# Recognizing a methionine-rich helical surface with a minibinder

A helical surface rich in methionine, leucine and valine offers plenty of hydrophobic area but few directional interactions. A partner has to match its contours while accommodating the charged and polar groups scattered along it. This was the problem posed by a plant O-methyltransferase dimerisation domain-containing protein from the lamiids, here approached with a 94-residue helical minibinder. All structures and outcomes described were computed, not measured.

Target sequence: MGPSANIQLPTQAEEERNCTYAMQLMSSSVLPVVLHSTIQLDVFEILAKDKATKLSALEIVSHMPNCKNPDAATMLDRMLYVLASYSLLDCSVVKEENGVMKRVYVLGTM

Starting binder sequence: SSSKAAKVLAKLLIIMLTELKNSAKDFDPKDIDEHAKKMIENIIEKLKEVFGDDKKVVEAIEKALKSSEDLQEVFKDNLLIAHDVYVLVKDANN

Folding the sequences together gives this model.
């Protein structure tokens, strides 16, 4: 409780908005980091070589010569989905023969 | 004043970005819930160091971080993606 004058002190709600905004700024740094790393990994070049075919994260990883991590496709898929949410890639969902759904990507048209 | 609010925001952002970078490096994604909780605890500890005597600012931000499931989920998502980037780029460079 501040002084009785017309001075408004920061409230719990104001600090919650600051926390939310700081988080939004932190989250916004994810796109440039993902973009820079996917360029380093040649993701856009891999997709450009076969423009007619949409590729899953697993198929993209198969073009990476030094990728030995068994979880690489799962990791890359999260990164590709970020790029798709900003329309840098187009994402579609396809049904595999076993009924499992997978995401496939192509370079965005925008 | 508006200058104080801008300084609080800037310091909070630096704390969050620093702890995200530090937390992204060495964990098993299966442990994401525990690792994200530890990251949030580290952020709160750093808040207390940085904002020292401004008890009301620290209490308000700590309450927001601990009570909002949405904020906690955003921290988890950012941590997973930051870890993905770290691992895949490290593997490609080595």
């Amino acid at each position: 409780m501040g002084p009785s004058a017309n001075i408004q002190l920061p409230t719990q709600a104001e600090e919650e908005r600051n926390c939310t905004y700081a988080m939004q700024l932190m989250s916004s740094s994810v796109l440039p980091v993902v973009l820079h790393s996917t360029i380093q990994l040649d993701v856009f070049e891999i997709l450009a070589k076969d423009k007619a075919t949409k590729l899953s994260a697993l198929e993209i990883v198969s073009h990476m010569p030094n990728c030995k991590n068994p979880d690489a496709a799962t990791m890359l898929d999260r990164m590709l989905y970020v790029l798709a949410s900003y329309s840098l890639l187009d994402c579609s969902v396809v049904k595999e023969e076993n009924g499992v759904m997978k995401r496939v990507y192509v370079l965005g048209t925008m | 004043s508006s200058s104080k609010a801008a300084k609080v925001l800037a310091k909070l952002l630096i704390i969050m970005l620093t702890e995200l970078k530090n937390s992204a490096k060495d964990f098993d994604p299966k442990d994401i819930d525990e690792h994200a909780k530890k990251m949030i605890e580290n952020i709160i500890e750093k808040l207390k160091e940085v904002f020292g005597d401004d008890k009301k600012v620290v209490e308000a931000i700590e309450k927001a971080l601990k009570s909002s499931e949405d904020l906690q989920e955003v921290f988890k998502d950012n941590l997973l993606i930051a870890h993905d980037v770290y691992v895949l780029v490290k593997d490609a460079n080595n």

In the starting model, binder helix 1 lay along the target from Cys19 to Met26, helix 3 met target Glu15, Glu16 and Cys19, and helix 4 ran from target Met23 to the surface around Leu41 and Met75. All mutations were in the binder. Each mutant was made from, and compared with, the best design up to that point, called the reference.

## Leu17Lys

Leu17, in helix 1, rested against target Met26. The mutant ranked worse. Lysine found no lasting partner, and the binder shifted, pulling its Leu9 and Leu12 away from some of their target contacts. A charged side chain was probably a poor match for the nonpolar methionine.

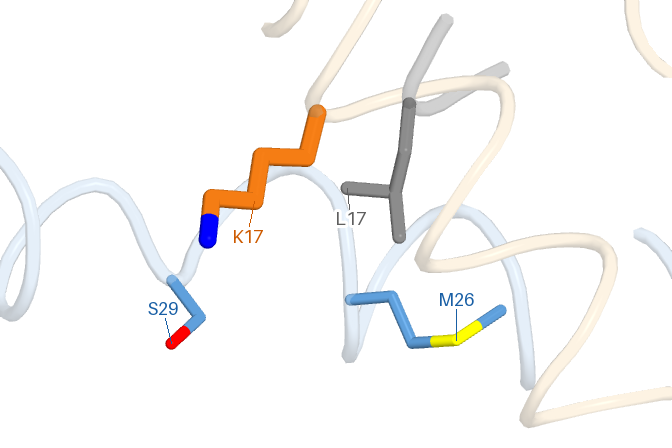
Leu17Lys near target Met26 and Ser29, with the old side chain in gray, the new one in orange and target residues in blue. These views use one predicted model apiece and draw its polar contacts as dashes; only those that persist from model to model count as bonds in the text.

## Phe75Val

Phe75, in helix 4, spanned target Met23 and Met26. Valine was predicted to be tolerated, though it was not adopted. It reached only Met23, but other binder residues still covered Met26, which may have made the ring dispensable.

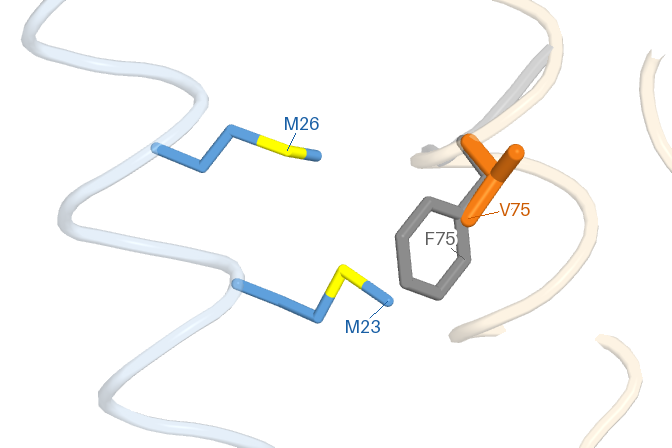
Phe75Val beside target Met23 and Met26.

## Ala64Lys + Val87Leu + Leu88Gln

Ala64, in helix 3, adjoined target Glu16 and Cys19. In helix 4, Val87 touched target Met75, and Leu88 nestled among target Leu41, Ala72, Met75 and Leu76. The combination was predicted to be severely damaging, and no reliable complex emerged. Placing a polar amide in that hydrophobic cluster was a plausible cause, but none of the mutations was tested alone.

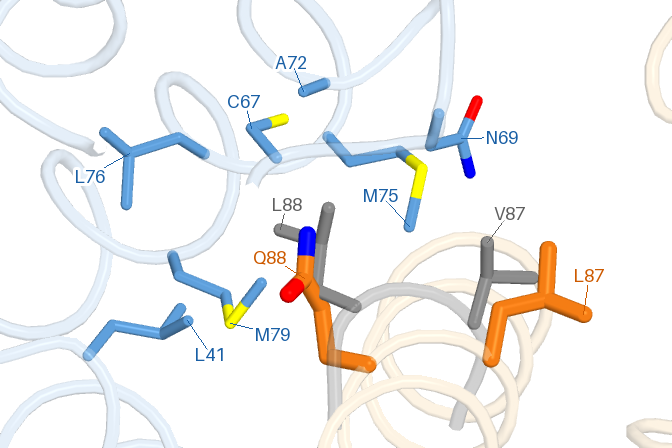
Leu88Gln and Val87Leu with target residues including Leu41, Ala72, Met75 and Leu76.

## Val89Ser

Val89, late in helix 4, leaned on target Ser37. The ranking was essentially unchanged, and valine stayed. Serine only grazed Ser37, while binder Ile81 and Leu88 picked up contacts with target Val82 and Met79, respectively, perhaps offsetting the loss.

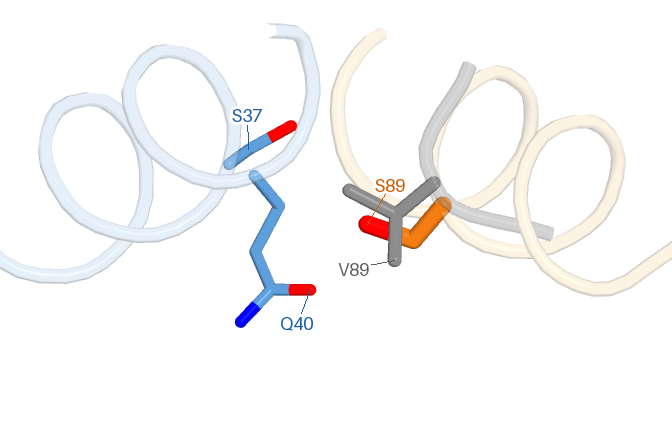
Val89Ser near target Ser37 and Gln40.

## Leu12Phe + Lys56Ile + Asp84Val

Leu12, in helix 1, lay against target Cys19 and Ala22, while Lys56, in helix 3, had no persistent partner. Asp84, in helix 4, touched target Met75 and Met79 and formed a salt bridge with target Arg78. This mutant ranked far worse and could not be placed on the target with confidence. The phenylalanine may have been too bulky, although its effect could not be separated from the others.

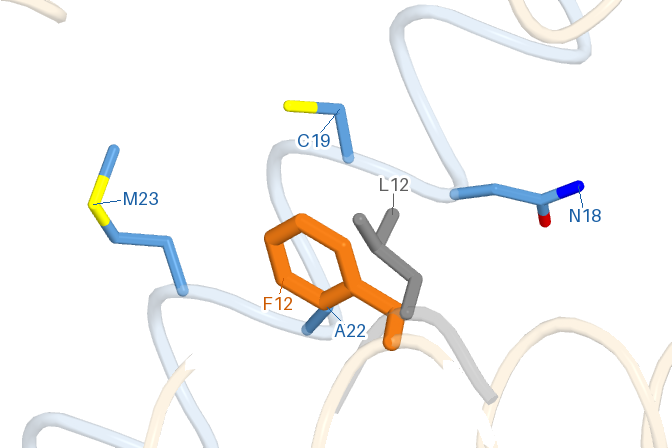
Leu12Phe laid onto the reference pose, with target Asn18, Cys19, Ala22 and Met23.

## Asp84Gly

Here Asp84 alone was replaced, removing the carboxylate that paired with target Arg78 beside Met75 and Met79. The modelled interface improved, and the mutant became the reference. Glycine scarcely met the two methionines, so new contacts did not explain the gain. Possibly the cost of desolvating an acid next to nonpolar side chains had outweighed the salt bridge.

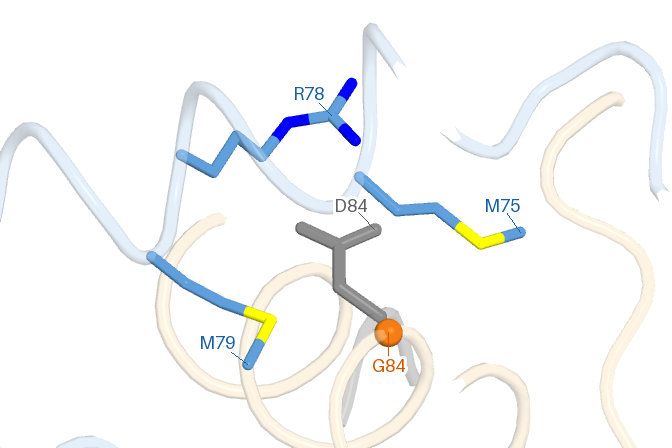
Asp84Gly with target Met75, Arg78 and Met79.

## Leu71Lys

Leu71, in helix 4, touched only Met23 of the target. Lysine was computed to be strongly favorable and was carried forward. It kept that contact, added target Cys19 and formed a salt bridge with target Glu16; binder Lys63 also met target Gln12. Lysine seemed to suit this boundary, laying its methylene groups on the nonpolar surface and presenting its charge to the acid.

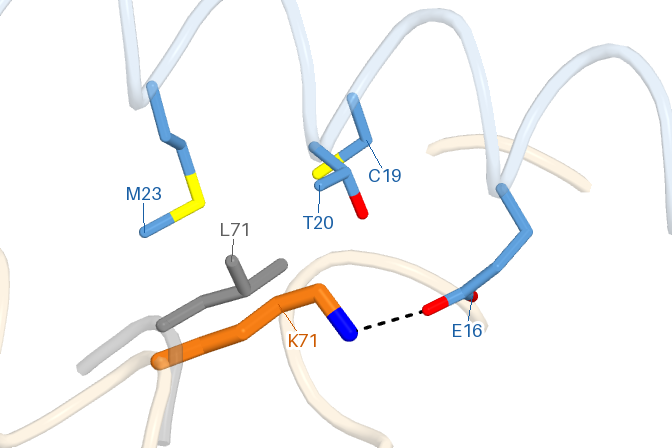
Leu71Lys among target Glu16, Cys19, Thr20 and Met23.

## Val89Ala

Val89 still rested on target Ser37 in the new reference. With alanine the design ranked worse, and the position lost regular contact with the target. A methyl group was probably too short to cover this edge. The tolerated serine had retained a marginal touch, although it was tested in an earlier reference.

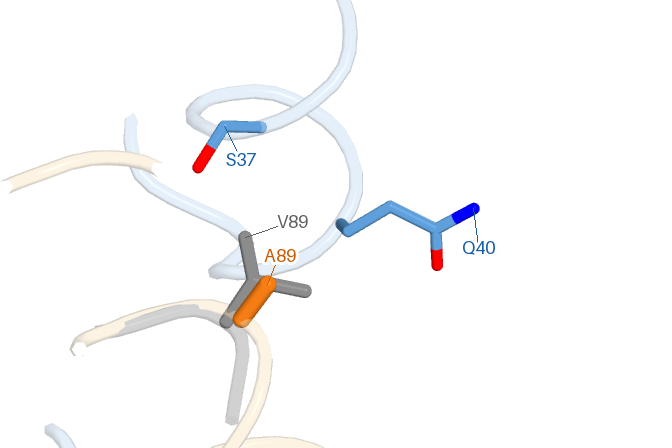
Val89Ala near target Ser37 and Gln40.

## Met16Leu

Met16, in helix 1, covered target Ala22 and Met23. Leucine made no appreciable difference to the ranking, and methionine was retained. Both contacts survived, suggesting that nonpolar bulk mattered more here than the sulfur atom.

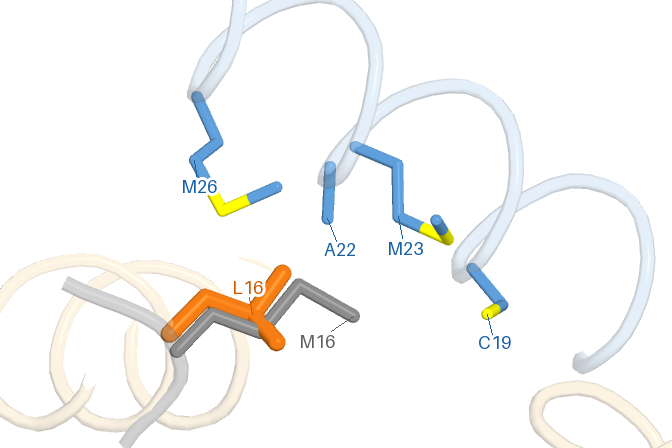
Met16Leu facing target Cys19, Ala22, Met23 and Met26.

## Val74Leu + Asn78Val + Val85Tyr

In helix 4, Val74 touched target Met23, Asn78 hydrogen-bonded to target Ser27, and Val85 sat among target Val33, Val34, Ser37 and Met79. The modelled interface deteriorated sharply. Leu74 additionally reached Ser27, but Val78 could not make the hydrogen bond, and Tyr85 kept only Val33 while extending to target His36. The lost polar bond and a ring too large for the valine's niche could both have contributed.

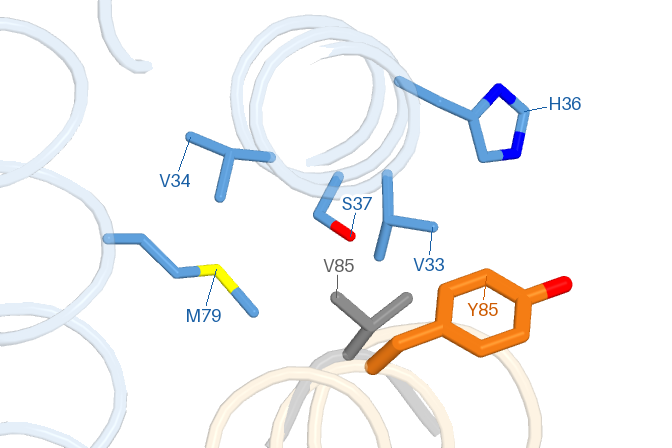
Val85Tyr with target Val33, Val34, His36, Ser37 and Met79.

## Leu65Arg

Leu65, in helix 3, lay against target Cys19. Arginine was computed to be highly unfavorable. It left Cys19 and merely brushed target Met23, while binder Ala60 and Lys63 lost their interactions with target Gln12. The large charged group apparently disturbed the seating of the helix.

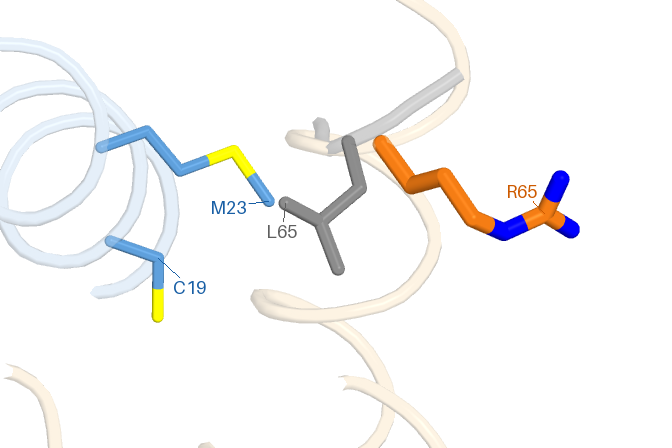
Leu65Arg beside target Cys19 and Met23.

## Val8Leu + Leu12Tyr + Leu80Ile

Val8, in helix 1, skimmed target Glu15 and Asn18, Leu12 met target Cys19 and Ala22, and Leu80, in helix 4, touched target Arg78. Together the mutations ranked far worse. Leu8 remained peripheral and Ile80 still met Arg78. Tyr12 gained a hydrogen bond to Glu15 and contact with Asn18, but the salt bridge from binder Lys71 to target Glu16 disappeared, as did interactions with target Gln12. Both mutants with a ring at position 12 thus fared badly, hinting at crowding, though each carried other mutations.

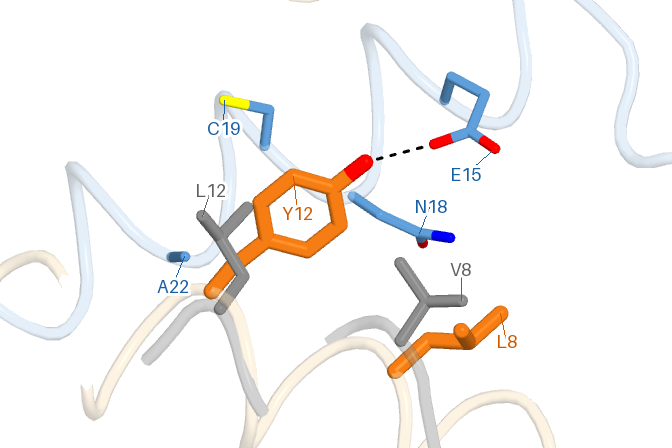
Leu12Tyr and Val8Leu with target Glu15, Asn18, Cys19 and Ala22.

## Leu13Met

Leu13, in helix 1, bridged target Leu25 and Met26. Methionine was predicted to be damaging. It kept Leu25 but exchanged Met26 for target Ala22, suggesting that branched leucine fitted this spot better than a flexible, unbranched chain.

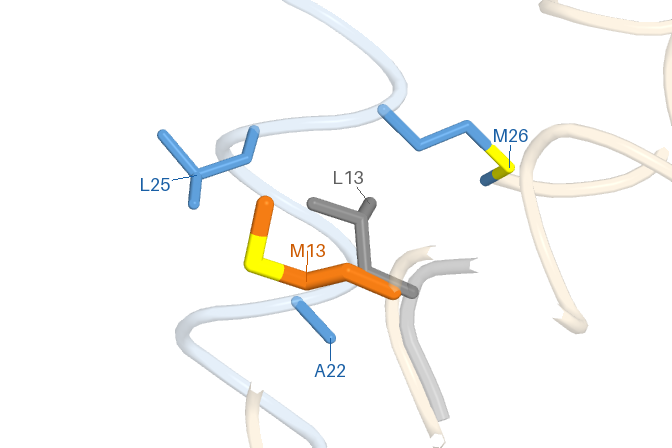
Leu13Met with target Ala22, Leu25 and Met26.

## Lys71Phe

Lys71 paired with target Glu16 and lay across target Cys19 and Met23. The phenylalanine mutant ranked far worse. Its ring kept both nonpolar contacts and added target Thr20, but offered nothing to the glutamate. Since leucine had also been inferior, the charge was probably what distinguished lysine.

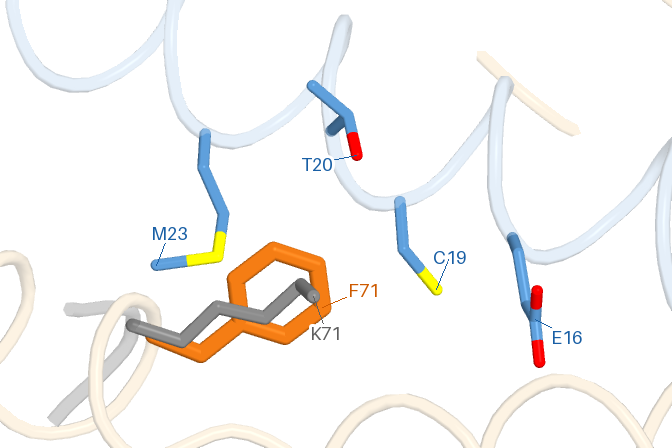
Lys71Phe among target Glu16, Cys19, Thr20 and Met23.

## Lys56Ser

Lys56, in helix 3, made only glancing contact with target Gln8. Serine was computed to be neutral and was not kept. It had no regular target partner, consistent with a position that contributed little to recognition.

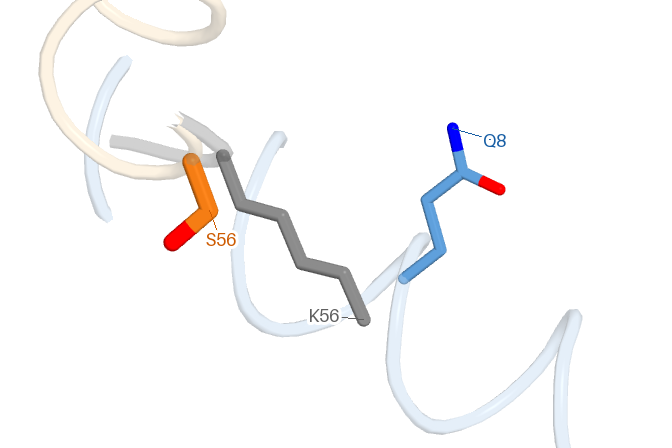
Lys56Ser near target Gln8.

## Ala5Asp + Leu9Gln + Lys63Arg

In helix 1, Ala5 lightly touched target Glu14 and Asn18, and Leu9 covered target Asn18, Tyr21 and Ala22. Lys63, in helix 3, rested on target Gln12. The set was predicted to be tolerated, leaving the reference in place. Asp5 and Gln9 hydrogen-bonded to Asn18, and Arg63 to Gln12. These gains may have been cancelled by Asp5 approaching the like charge of Glu14 and by Gln9 losing Ala22.

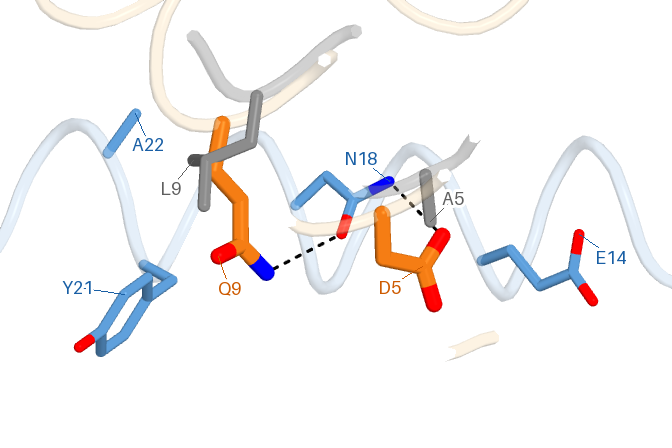
Leu9Gln and Ala5Asp with target Glu14, Asn18, Tyr21 and Ala22.

## Lys63Ser + Val74Ile + Leu80Glu

Binder Lys63, Val74 and Leu80 touched target Gln12, Met23 and Arg78, respectively. With all three replaced, the modelled interface deteriorated. Ile74 kept its contact, but Ser63 and Glu80 largely withdrew from their partners, and it was binder Asp77 that formed a salt bridge with Arg78. Thinner packing at the two edges was a possible cause.

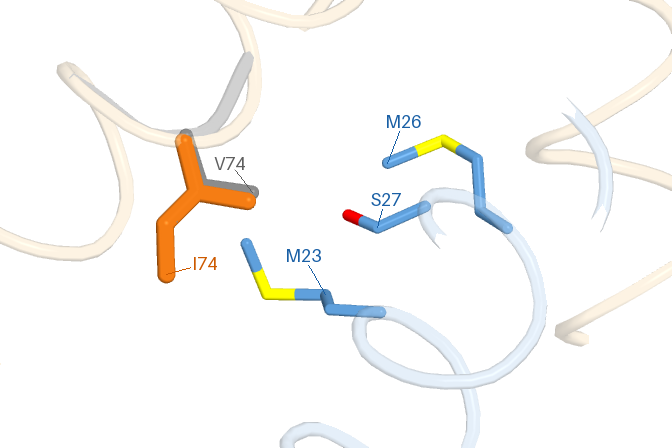
Val74Ile with target Met23, Met26 and Ser27.

## Leu9Ile + Val50Ala + Ala64Ile

Leu9 covered target Asn18, Tyr21 and Ala22, Val50 in helix 2 was not part of the interface, and Ala64 adjoined target Glu16 and Cys19. The mutant ranked about level with the reference, which was retained. Ile9 preserved leucine's contacts and Ala50 made none, while Ile64 kept only Glu16. Interactions with target Gln12 also lapsed, and the contacts did not show why these losses cost so little.

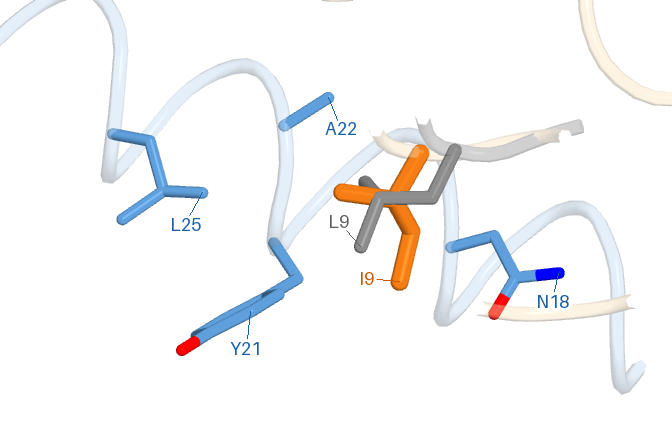
Leu9Ile with target Asn18, Tyr21, Ala22 and Leu25.

## Ala5Gln + Leu9Ile + Lys21Phe

Along helix 1, Ala5 grazed target Glu14 and Asn18, Leu9 lay on target Asn18, Tyr21 and Ala22, and Lys21 had no consistent partner. This combination was predicted to be advantageous and became the reference. Gln5 hydrogen-bonded to Asn18 without bringing a negative charge near Glu14, Ile9 kept the existing contacts, and Phe21 reached target Val33. Binder Val8 and Leu17 also engaged target Asn18 and Ser29, respectively. The helix appeared to grip a longer stretch of the target, but no single mutation could be credited.

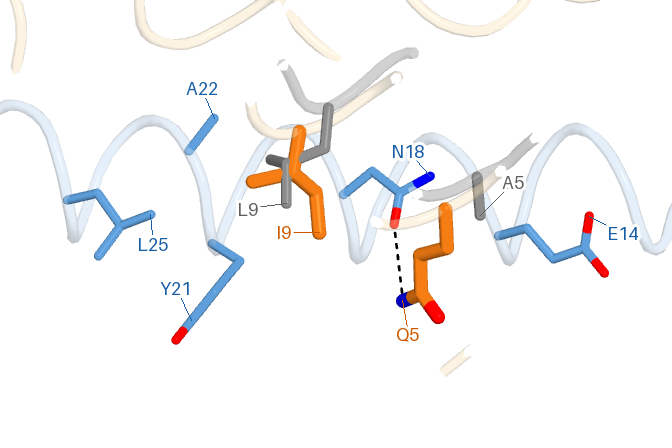
Leu9Ile and Ala5Gln with target Glu14, Asn18, Tyr21, Ala22 and Leu25.

## The resulting design

The best design overall carried Ala5Gln + Leu9Ile + Lys21Phe + Leu71Lys + Asp84Gly. It ranked far better than the starting binder, and its interface was predicted with confidence.

Final binder sequence: SSSKQAKVIAKLLIIMLTELFNSAKDFDPKDIDEHAKKMIENIIEKLKEVFGDDKKVVEAIEKALKSSEDKQEVFKDNLLIAHGVYVLVKDANN

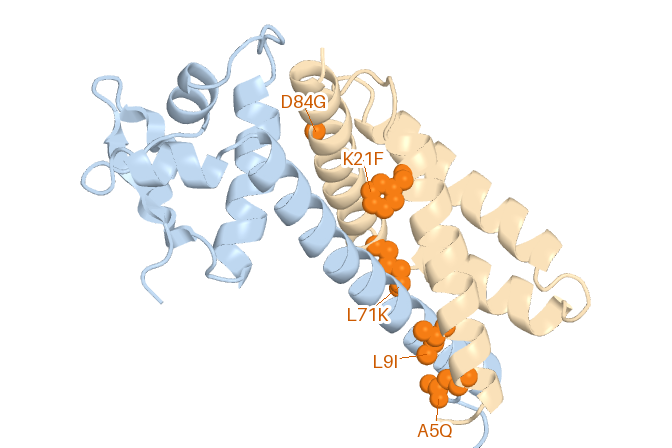
The whole final complex, with the target in pale blue, the binder in pale orange and side chains that differ from the start as orange spheres.

## What the predictions favored at this site

The predictions favored a nonpolar center, with leucine at binder positions 13, 17 and 65 covering target Leu25, Met26 and Cys19. Position 16 accepted methionine or leucine, position 75 phenylalanine or valine, and valine at 89 was preferred to alanine. Leu12, Asn78, Val85 and Leu88 also seemed worth preserving, although they were changed only in combinations.

Among polar interactions, the clearest preference was for lysine at binder position 71, paired with target Glu16. At position 84, glycine was preferred to aspartate despite the lost salt bridge to target Arg78. Gln5, Ile9 and Phe21 were favored as a group, spanning the target from Asn18 to Val33.

The models argued against positive charges at binder positions 17 and 65, a purely hydrophobic residue at 71 and, more tentatively, aromatic rings at 12 and 85. Extra hydrogen bonds or salt bridges did not by themselves ensure a better ranking, and appeared most useful when the nonpolar fit around them was preserved.